# Fitting a nanobody to the helix and strands of a rhodanese-like protein

How can a binder cover a surface that mixes ring-shaped side chains with polar and charged ones, without burying groups that would rather face water? That is the problem posed by this site on a rhodanese-like domain-containing protein from Lacticaseibacillus. Every structure and outcome here is a computed prediction, not a laboratory measurement.

Target sequence: MTRRYKQYGGEIDGAQFEETMRKAQVIDLRESRDFHKSHVMGARNVPYSQFKEKIVGLRKDLPIYMYDMTGAVSLRAARRFQKAGFTQIYWLKNGFDQWSGKTKSDRH

Starting nanobody (VHH): QVQLQESGGGLVQAGGSLRLSCAASGSVTSNSVMGWYRQAPGKQREFVAISYKTLTLYAGSVKGRFTISRDNAKNTVYLQMNSLEPEDTAVYYCNVETKRGEYWGQGTQVTVSA

The two are predicted to dock like this:
């Protein structure tokens, strides 16, 4: 399990995420309320509660950069992305709670 | 200022391999994003691979066939290209992103014949 997981990605820190994210599909796994309040600039909302339904529009030939609030859900989401055929899957260490890069808010 | 010198391009038959090198001179550090892009005739330049610290990323079309690596002591990035296909034919460009700007090489031609 660990070797298959590492073949398709892994956890990356904030600097790695921020400096390379323009090459990836940036995915916010939090619920829409949290997303609209504040999210990583350029992120698309794919709430984990709606995961299967919401990933249909994502390109499997591009890397996935995802995050949740603290990192707790991301490993589980990574396994689901892998099963859905995605091959480069990374997630933000310590989640949005520790993010220091650019953000966007849909609430003003 | 950063200057980039690519090498290793050429003509190869499908199924073959090539190794590209790009030596960077000037203000390049281990914190720079180094990578490869390519442009086929009549198409837009497209991402191939990047390396940043321990992270490597690939375009889906090359994942599993191409391997990027770097030697920070020599400020050199490599692209090992295996199982080449005619669709890989393009000019390959080295790219370095630093705090001061983005720099491009002049490119090296890779031609893969059927």
């Amino acid at each position: 399990m660990t070797r298959r997981y590492k073949q398709y990605g892994g956890e990356i820190d904030g600097a790695q995420f921020e400096e390379t994210m323009r090459k990836a599909q940036v995915i916010d796994l939090r619920e829409s309320r949290d997303f609209h309040k504040s999210h990583v600039m350029g992120a698309r909302n794919v709430p984990y509660s709606q995961f299967k339904e919401k990933i249909v529009g994502l390109r499997k030939d591009l890397p996935i950069y995802m995050y949740d609030m603290t990192g707790a859900v991301s490993l589980r989401a990574a396994r689901r992305f892998q099963k859905a055929g995605f091959t480069q899957i990374y997630w933000l260490k310590n989640g949005f709670d520790q993010w220091s890069g650019k953000t966007k808010s849909d609430r003003h | 200022q950063v200057q980039l010198q690519e090498s290793g391009g050429g003509l190869v038959q499908a199924g073959g391999s090539l190794r590209l090198s790009c030596a960077a001179s000037g203000s390049v550090t281990s914190n720079s994003v180094m990578g490869w892009y390519r442009q086929a005739p009549g198409k837009q330049r497209e991402f191939v691979a990047i390396s940043y610290k321990t992270l490597t990323l690939y375009a889906g079309s090359v994942k599993g066939r191409f391997t990027i690596s770097r030697d920070n002591a020599k400020n050199t990035v490599y692209l090992q290209m295996n199982s080449l296909e005619p669709e890989d034919t393009a000019v390959y460009y080295c790219n370095v992103e630093t705090k001061r700007g983005e720099y491009w090489g002049q490119g090296t031609q890779v031609t893969v014949s059927a």

Numbering is sequential along each chain, not by an antibody scheme.

In the starting model, the binder's CDR2 rests Ile50, Tyr52 and Leu55 against a target helix bearing Gln16, Glu19 and Thr20. Binder Leu57 covers target Pro63, Tyr65 and Tyr90, while binder Thr56 and Tyr58 make backbone hydrogen bonds to target strand residues Tyr90 and Gln88. Each variant is compared with the working design, the best so far, which is initially this nanobody.

## CDR2 against the helix

Problem: Is predicted binding to the target diminished in the Y52M/L57K/E97D variant?

Solution: Yes, diminished, so the starting design stays. The variant cannot be placed reliably, leaving its contacts unknown. Methionine removes the ring lying on the target helix, lysine brings charge to the target's proline and tyrosines, and aspartate shortens a CDR3 side chain that forms a salt bridge with target Arg22. Any of these could contribute.

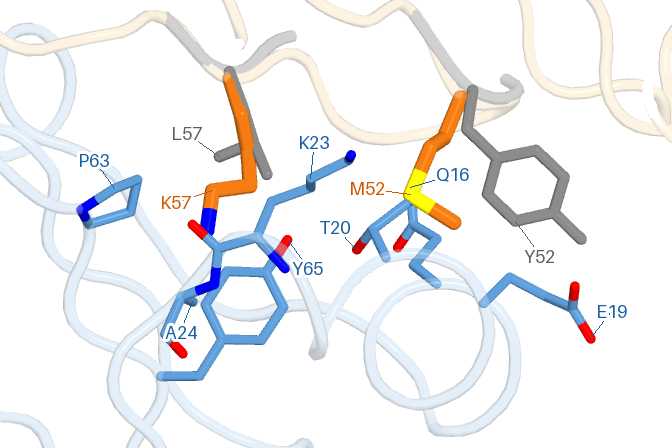
Y52M/L57K is overlaid on the earlier pose near target Gln16, Glu19, Thr20, Lys23, Pro63 and Tyr65, with old side chains gray, new ones orange and target residues blue. Dashes in these pictures mark polar contacts in a single prediction; the discussion ignores those that don't recur across predictions.

Problem: Does Y52W/K53R/L57P hurt the nanobody's modelled binding?

Solution: Yes, it hurts badly, and the variant is dropped. No dependable complex emerges. Binder Lys53 only grazes target Gln16, so suspicion falls on its companions: tryptophan may crowd the helix, and proline may distort the hydrogen-bonded backbone around binder position 57.

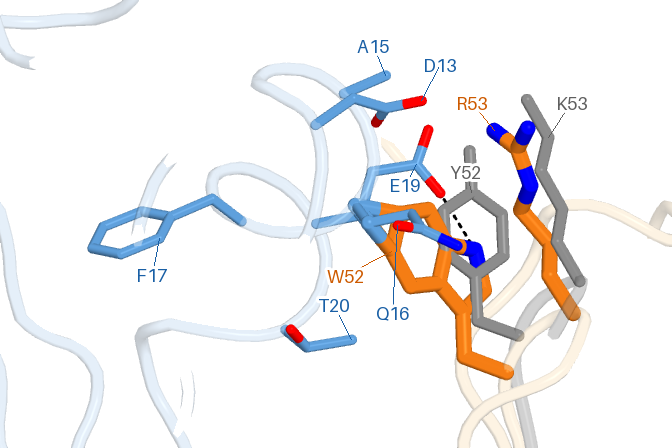
Y52W/K53R appears beside target Ala15, Gln16, Glu19 and Thr20.

Problem: Suppose I50F/Y52R were present. Would the nanobody be expected to become a poorer binder?

Solution: Yes, a far poorer one, and neither substitution is kept. Binder Ile50 and Tyr52 both lean on target Thr20. The new geometry is uncertain, but a bulky ring alongside a flexible, charged arginine may spoil that shared packing, even with target Glu19 nearby.

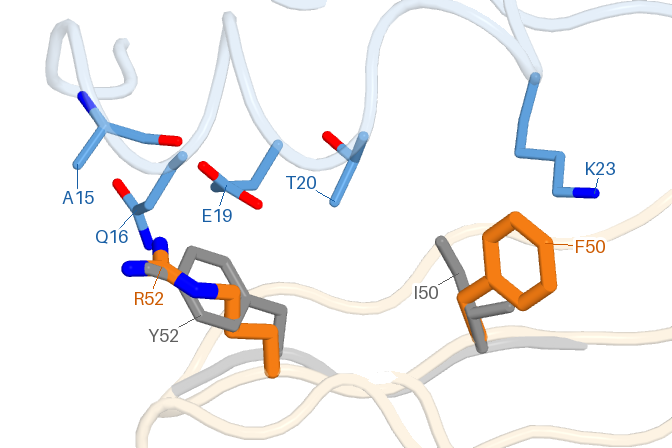
I50F/Y52R is overlaid on the earlier pose near target Gln16, Glu19, Thr20 and Lys23.

## CDR2 between helix and strands

Problem: Predict the direction in which T54A/Y58F shifts affinity for the target.

Solution: Upward; predicted affinity rises, and this becomes the working design. Binder Ala54 gives up threonine's hydrogen bond to target Gln16, while Phe58 retains the backbone bond to target Gln88, which needs no side-chain hydroxyl. These contacts do not explain the gain, and neither substitution can claim it alone.

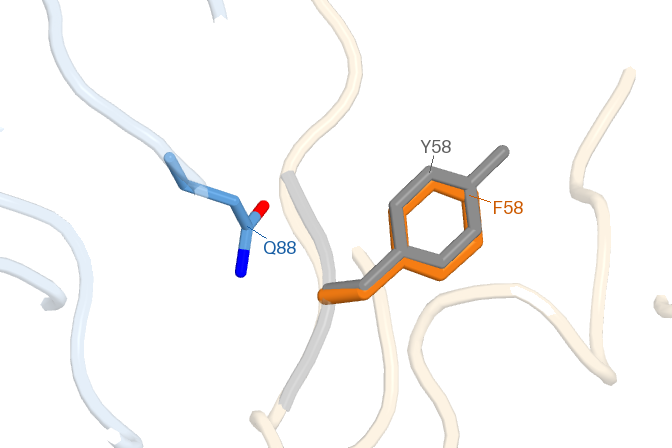
Y58F appears beside target Gln88.

Problem: Is computed binding diminished in the L55I variant?

Solution: Yes, diminished, so leucine stays. Binder Leu55 now spans target Gln16 and Thr20 on the helix and Ile12 and Tyr90 on the strands. The isoleucine variant finds no clear placement. Since isoleucine is similarly nonpolar but branches closer to the backbone, shape is the likely difficulty.

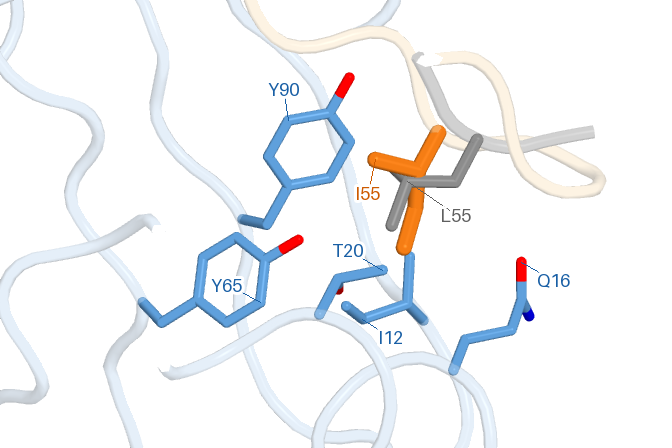
L55I appears among target Ile12, Gln16, Thr20, Tyr65 and Tyr90.

Problem: Does Y52W/L57M hurt predicted binding?

Solution: Yes, severely, and the working design stands. Tryptophan enlarges the ring facing the helix, and methionine replaces the branched leucine over target Pro63, Tyr65 and Tyr90 with a more flexible chain. Either might fit poorly, but no trustworthy structure shows how.

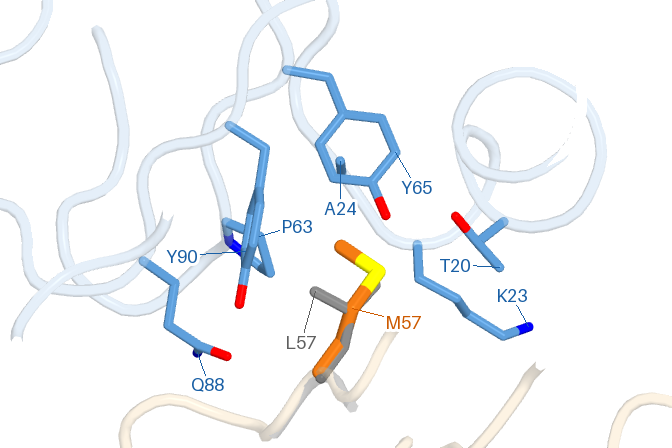
L57M is overlaid on the earlier pose near target Lys23, Pro63, Tyr65 and Tyr90.

Problem: Suppose T29S/T56R/F58Y were present. Would the modelled nanobody become a poorer binder?

Solution: Yes, a much poorer one, so it is set aside. Its contacts are unresolved. Beforehand, CDR1 Thr29 has no lasting contact, whereas binder Thr56 and Phe58 make backbone bonds to target Tyr90 and Gln88. Threonine favors an extended backbone, so arginine might loosen this pairing, though its effect cannot be separated from those of Ser29 and the restored Tyr58.

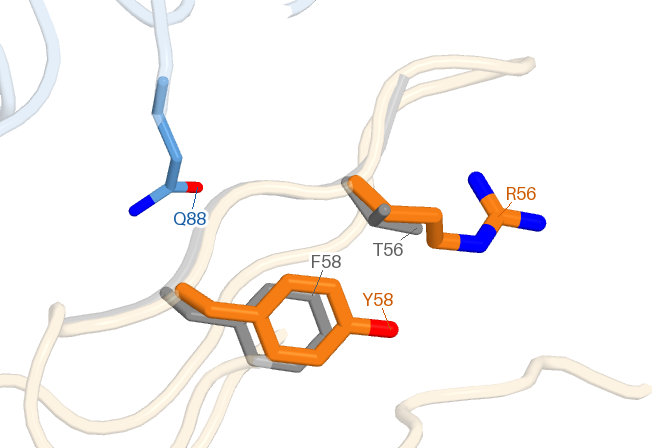
T56R/F58Y appears beside target Gln88.

Problem: Predict the direction in which L55H shifts affinity.

Solution: Downward; predicted affinity drops sharply, and the variant is not adopted. A polar ring replaces the leucine touching target Ile12, Gln16, Thr20 and Tyr90, and no convincing arrangement results. In this sequence, histidine apparently cannot make up for the lost nonpolar packing.

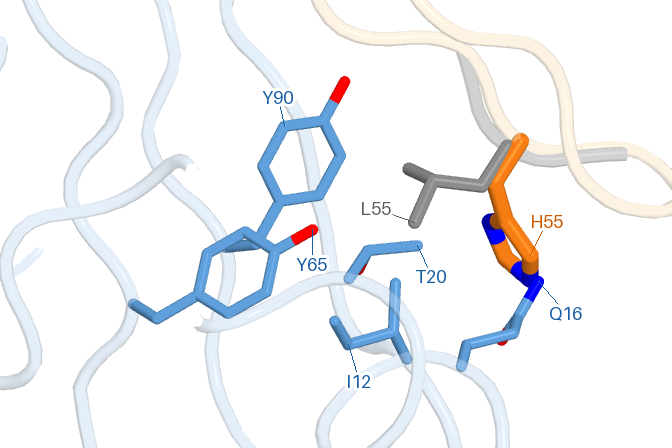
L55H is overlaid on the earlier pose among target Ile12, Gln16, Thr20, Tyr65 and Tyr90.

## Around target Thr20

Problem: Is modelled binding diminished in the Y52F variant?

Solution: No; it is enhanced, and Phe52 joins the working design. The ring still covers target Gln16, Glu19 and Thr20 and now reaches Ala15. Only a hydroxyl is removed, and it had no hydrogen bond to the target. A plain ring may settle more easily against the carbon-rich parts of these helix residues.

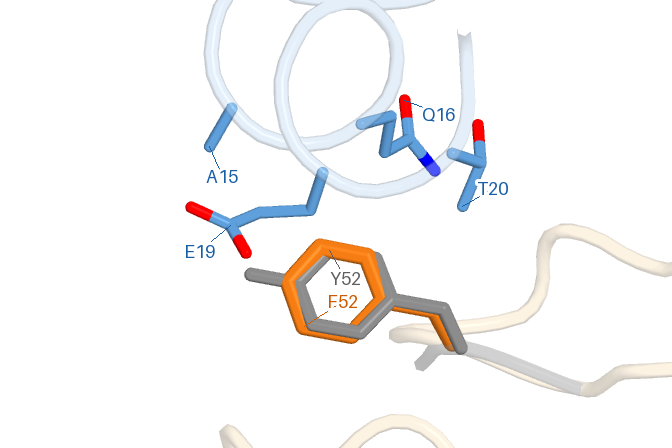
Y52F appears against target Ala15, Gln16, Glu19 and Thr20.

Problem: Does F52V hurt the nanobody's computed binding?

Solution: Yes, greatly, so Phe52 stays. With valine the binder has no well-defined position on the target. Valine is nonpolar too, but probably too short to cover the helix from target Ala15 to Thr20 as the ring does.

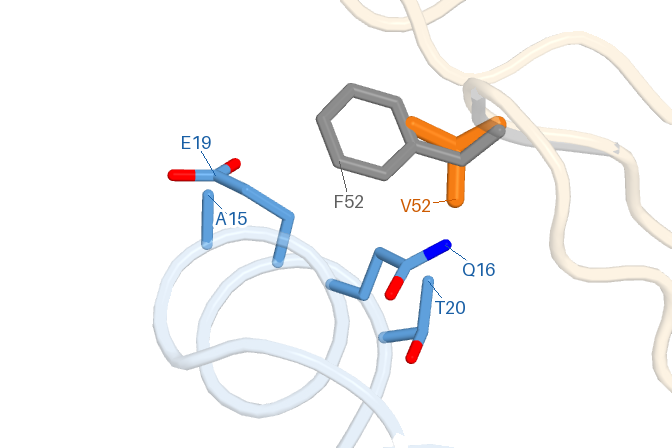
F52V is overlaid on the earlier pose against target Ala15, Gln16, Glu19 and Thr20.

Problem: Suppose I50L were present. Would a poorer binder be expected?

Solution: No, a better one, and Leu50 is carried forward. Both side chains rest on target Thr20, while elsewhere binder Leu55 loses touch with target Ile12. The contacts leave the gain unexplained, although moving the branch point may ease the fit.

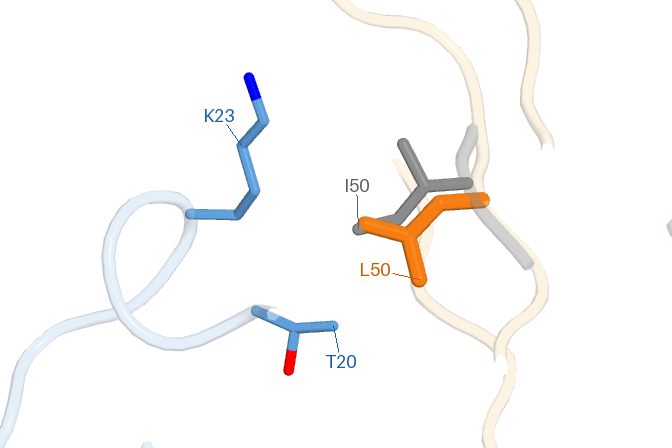
I50L appears beside target Thr20 and Lys23.

Problem: Predict the direction in which F52V/L55V/L57A shifts affinity.

Solution: Downward; expected affinity falls steeply, and the variant is discarded. Binder Phe52 and Leu55 had covered the helix, and Leu57 had reached target Lys23, Pro63, Tyr65 and Tyr90. Shrinking them together plausibly leaves gaps across the interface, consistent with the lack of a reliable complex.

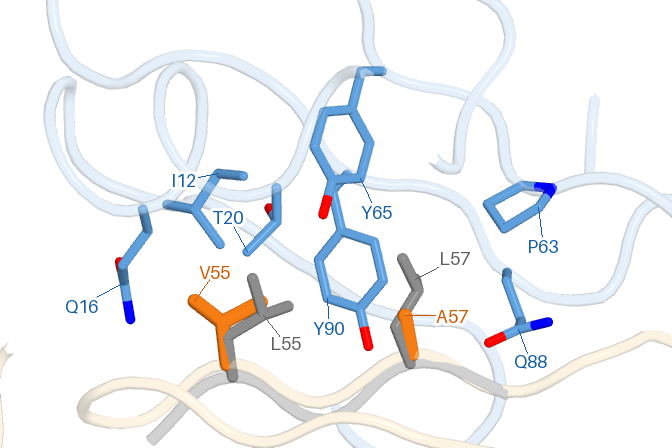
L55V/L57A is overlaid on the earlier pose near target Gln16, Thr20, Pro63, Tyr65 and Tyr90.

## Beside the target's tyrosines

Problem: Is predicted binding diminished in the L55Q variant?

Solution: Yes, greatly diminished, and the working design is unchanged. Leucine's contacts with target Gln16, Thr20 and Tyr90 give way to an uncertain arrangement. Glutamine's flexible amide may pay the cost of leaving water without finding a well-placed partner.

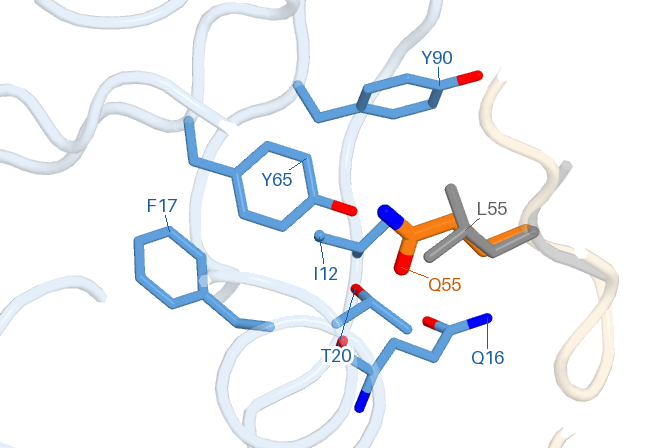
L55Q is overlaid on the earlier pose among target Ile12, Gln16, Thr20, Tyr65 and Tyr90.

Problem: Does L55H/T56N/E97N hurt modelled binding?

Solution: No, it helps, and all three substitutions enter the working design. Binder His55 keeps leucine's contacts with target Gln16, Thr20 and Tyr90, reaches Ile12 and hydrogen-bonds to Tyr65. Binder Asn56 merely brushes target Tyr90, losing the backbone bond. Binder Glu97, by now only skimming target Glu19, becomes an asparagine with no persistent contact.

A ring that both packs and hydrogen-bonds seems suited to this mixed surface, yet L55H alone fared very badly earlier. The difference may lie in its companions or in the intervening Y52F and I50L, so histidine cannot take sole credit.

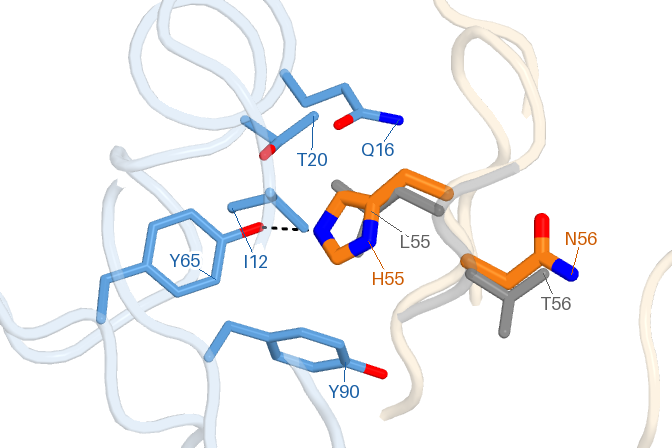
L55H/T56N appears among target Ile12, Gln16, Thr20, Tyr65 and Tyr90.

## CDR1 and the CDR2 face

Problem: Suppose S32D were present. Would the nanobody be predicted to bind more poorly?

Solution: No, about as well as before, and the working design keeps Ser32. Neither serine nor aspartate at this CDR1 position steadily touches the target, which probably explains why the added charge matters little.

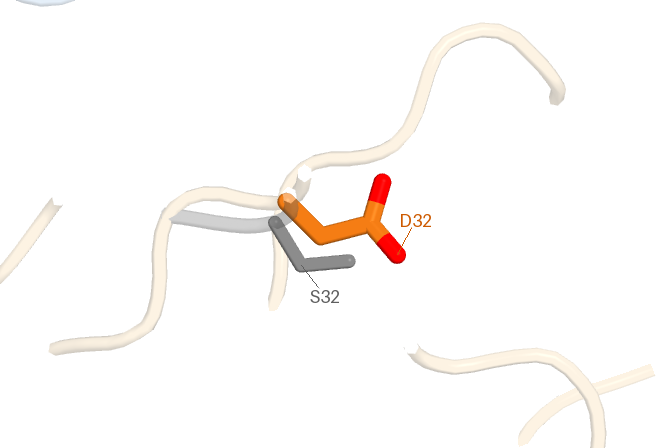
S32D appears with no target residue close enough to draw.

Problem: Predict the direction in which L50I/F52L/N97T shifts affinity.

Solution: Downward; computed affinity drops a long way, and none of these is retained. The new contacts cannot be assigned. L50I reverses an earlier gain at a position now touching target Thr20 and Lys23, while F52L removes the flat ring from the helix. Both seem likelier causes than replacing binder Asn97, which lacks a steady partner.

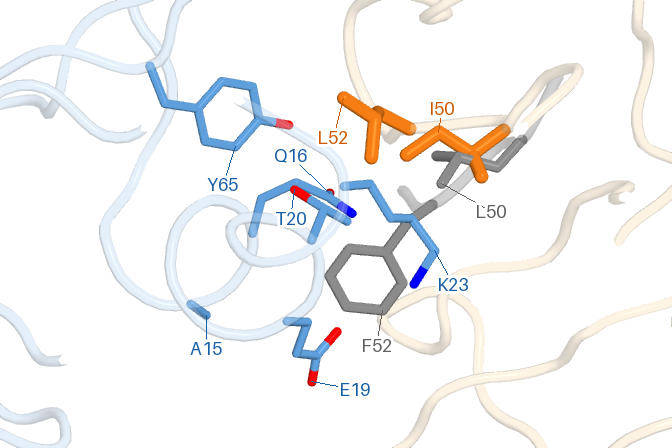
L50I/F52L appears near target Ala15, Gln16, Glu19, Thr20, Lys23 and Tyr65.

Problem: Is expected binding diminished in the F52G/L57R variant?

Solution: Yes, heavily diminished, so the working design stands. Glycine removes the side chain covering the helix, and arginine puts charge where leucine met target Pro63, Tyr65 and Tyr90. Both patches may suffer, although the modelled complex is too uncertain to confirm it.

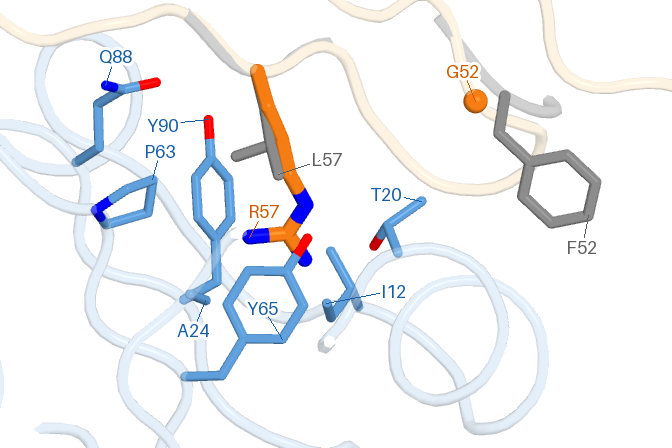
F52G/L57R is overlaid on the earlier pose near target Thr20, Pro63, Tyr65 and Tyr90.

## The whole interface

The best design overall carries I50L/Y52F/T54A/L55H/T56N/Y58F/E97N. Its interface is modelled with confidence, and it is predicted to bind far better than the starting nanobody.

Final sequence: QVQLQESGGGLVQAGGSLRLSCAASGSVTSNSVMGWYRQAPGKQREFVALSFKAHNLFAGSVKGRFTISRDNAKNTVYLQMNSLEPEDTAVYYCNVNTKRGEYWGQGTQVTVSA

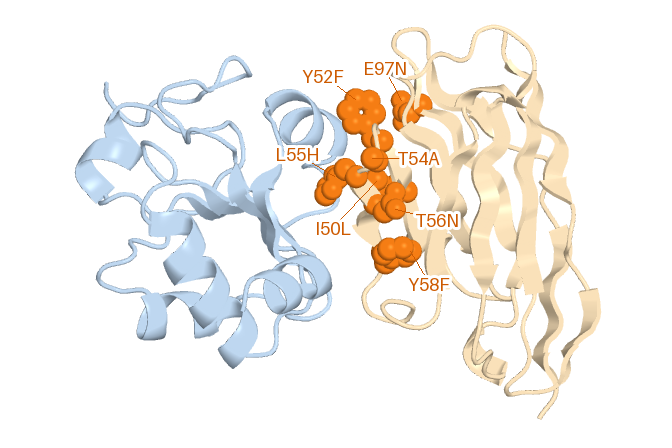
The final complex shows the target in pale blue and the binder in pale orange, with side chains that differ from the start as orange spheres.

The predictions favor a closely fitted CDR2 that bridges the target's helix and strands. Against the helix, they prefer leucine to isoleucine at binder position 50 and a plain phenylalanine ring at 52. Position 55 takes leucine or, in the final sequence's setting, a histidine that also bonds to target Tyr65. Leucine at 57 covers the target's proline and tyrosines; every variant replacing it fares worse, though none changes it alone.

Around this core, binder Lys53, Phe58 and Gly60 make backbone hydrogen bonds to target Gln16, Gln88 and Asp61, respectively. From the binder's framework, Tyr37 and Phe47 engage target Lys23, and Lys63 lies against target Gln88. A hydroxyl at binder position 54 and an acid at 97 appear dispensable.

The predictions disfavor valine at binder position 52 and isoleucine or glutamine at 55. Less directly, the combined substitutions warn against enlarging or shrinking the ring at 52 and against placing positive charge at 52 or 57. They favor mostly nonpolar side chains of matching shape, with a polar group in the core only where its surroundings let it find a partner.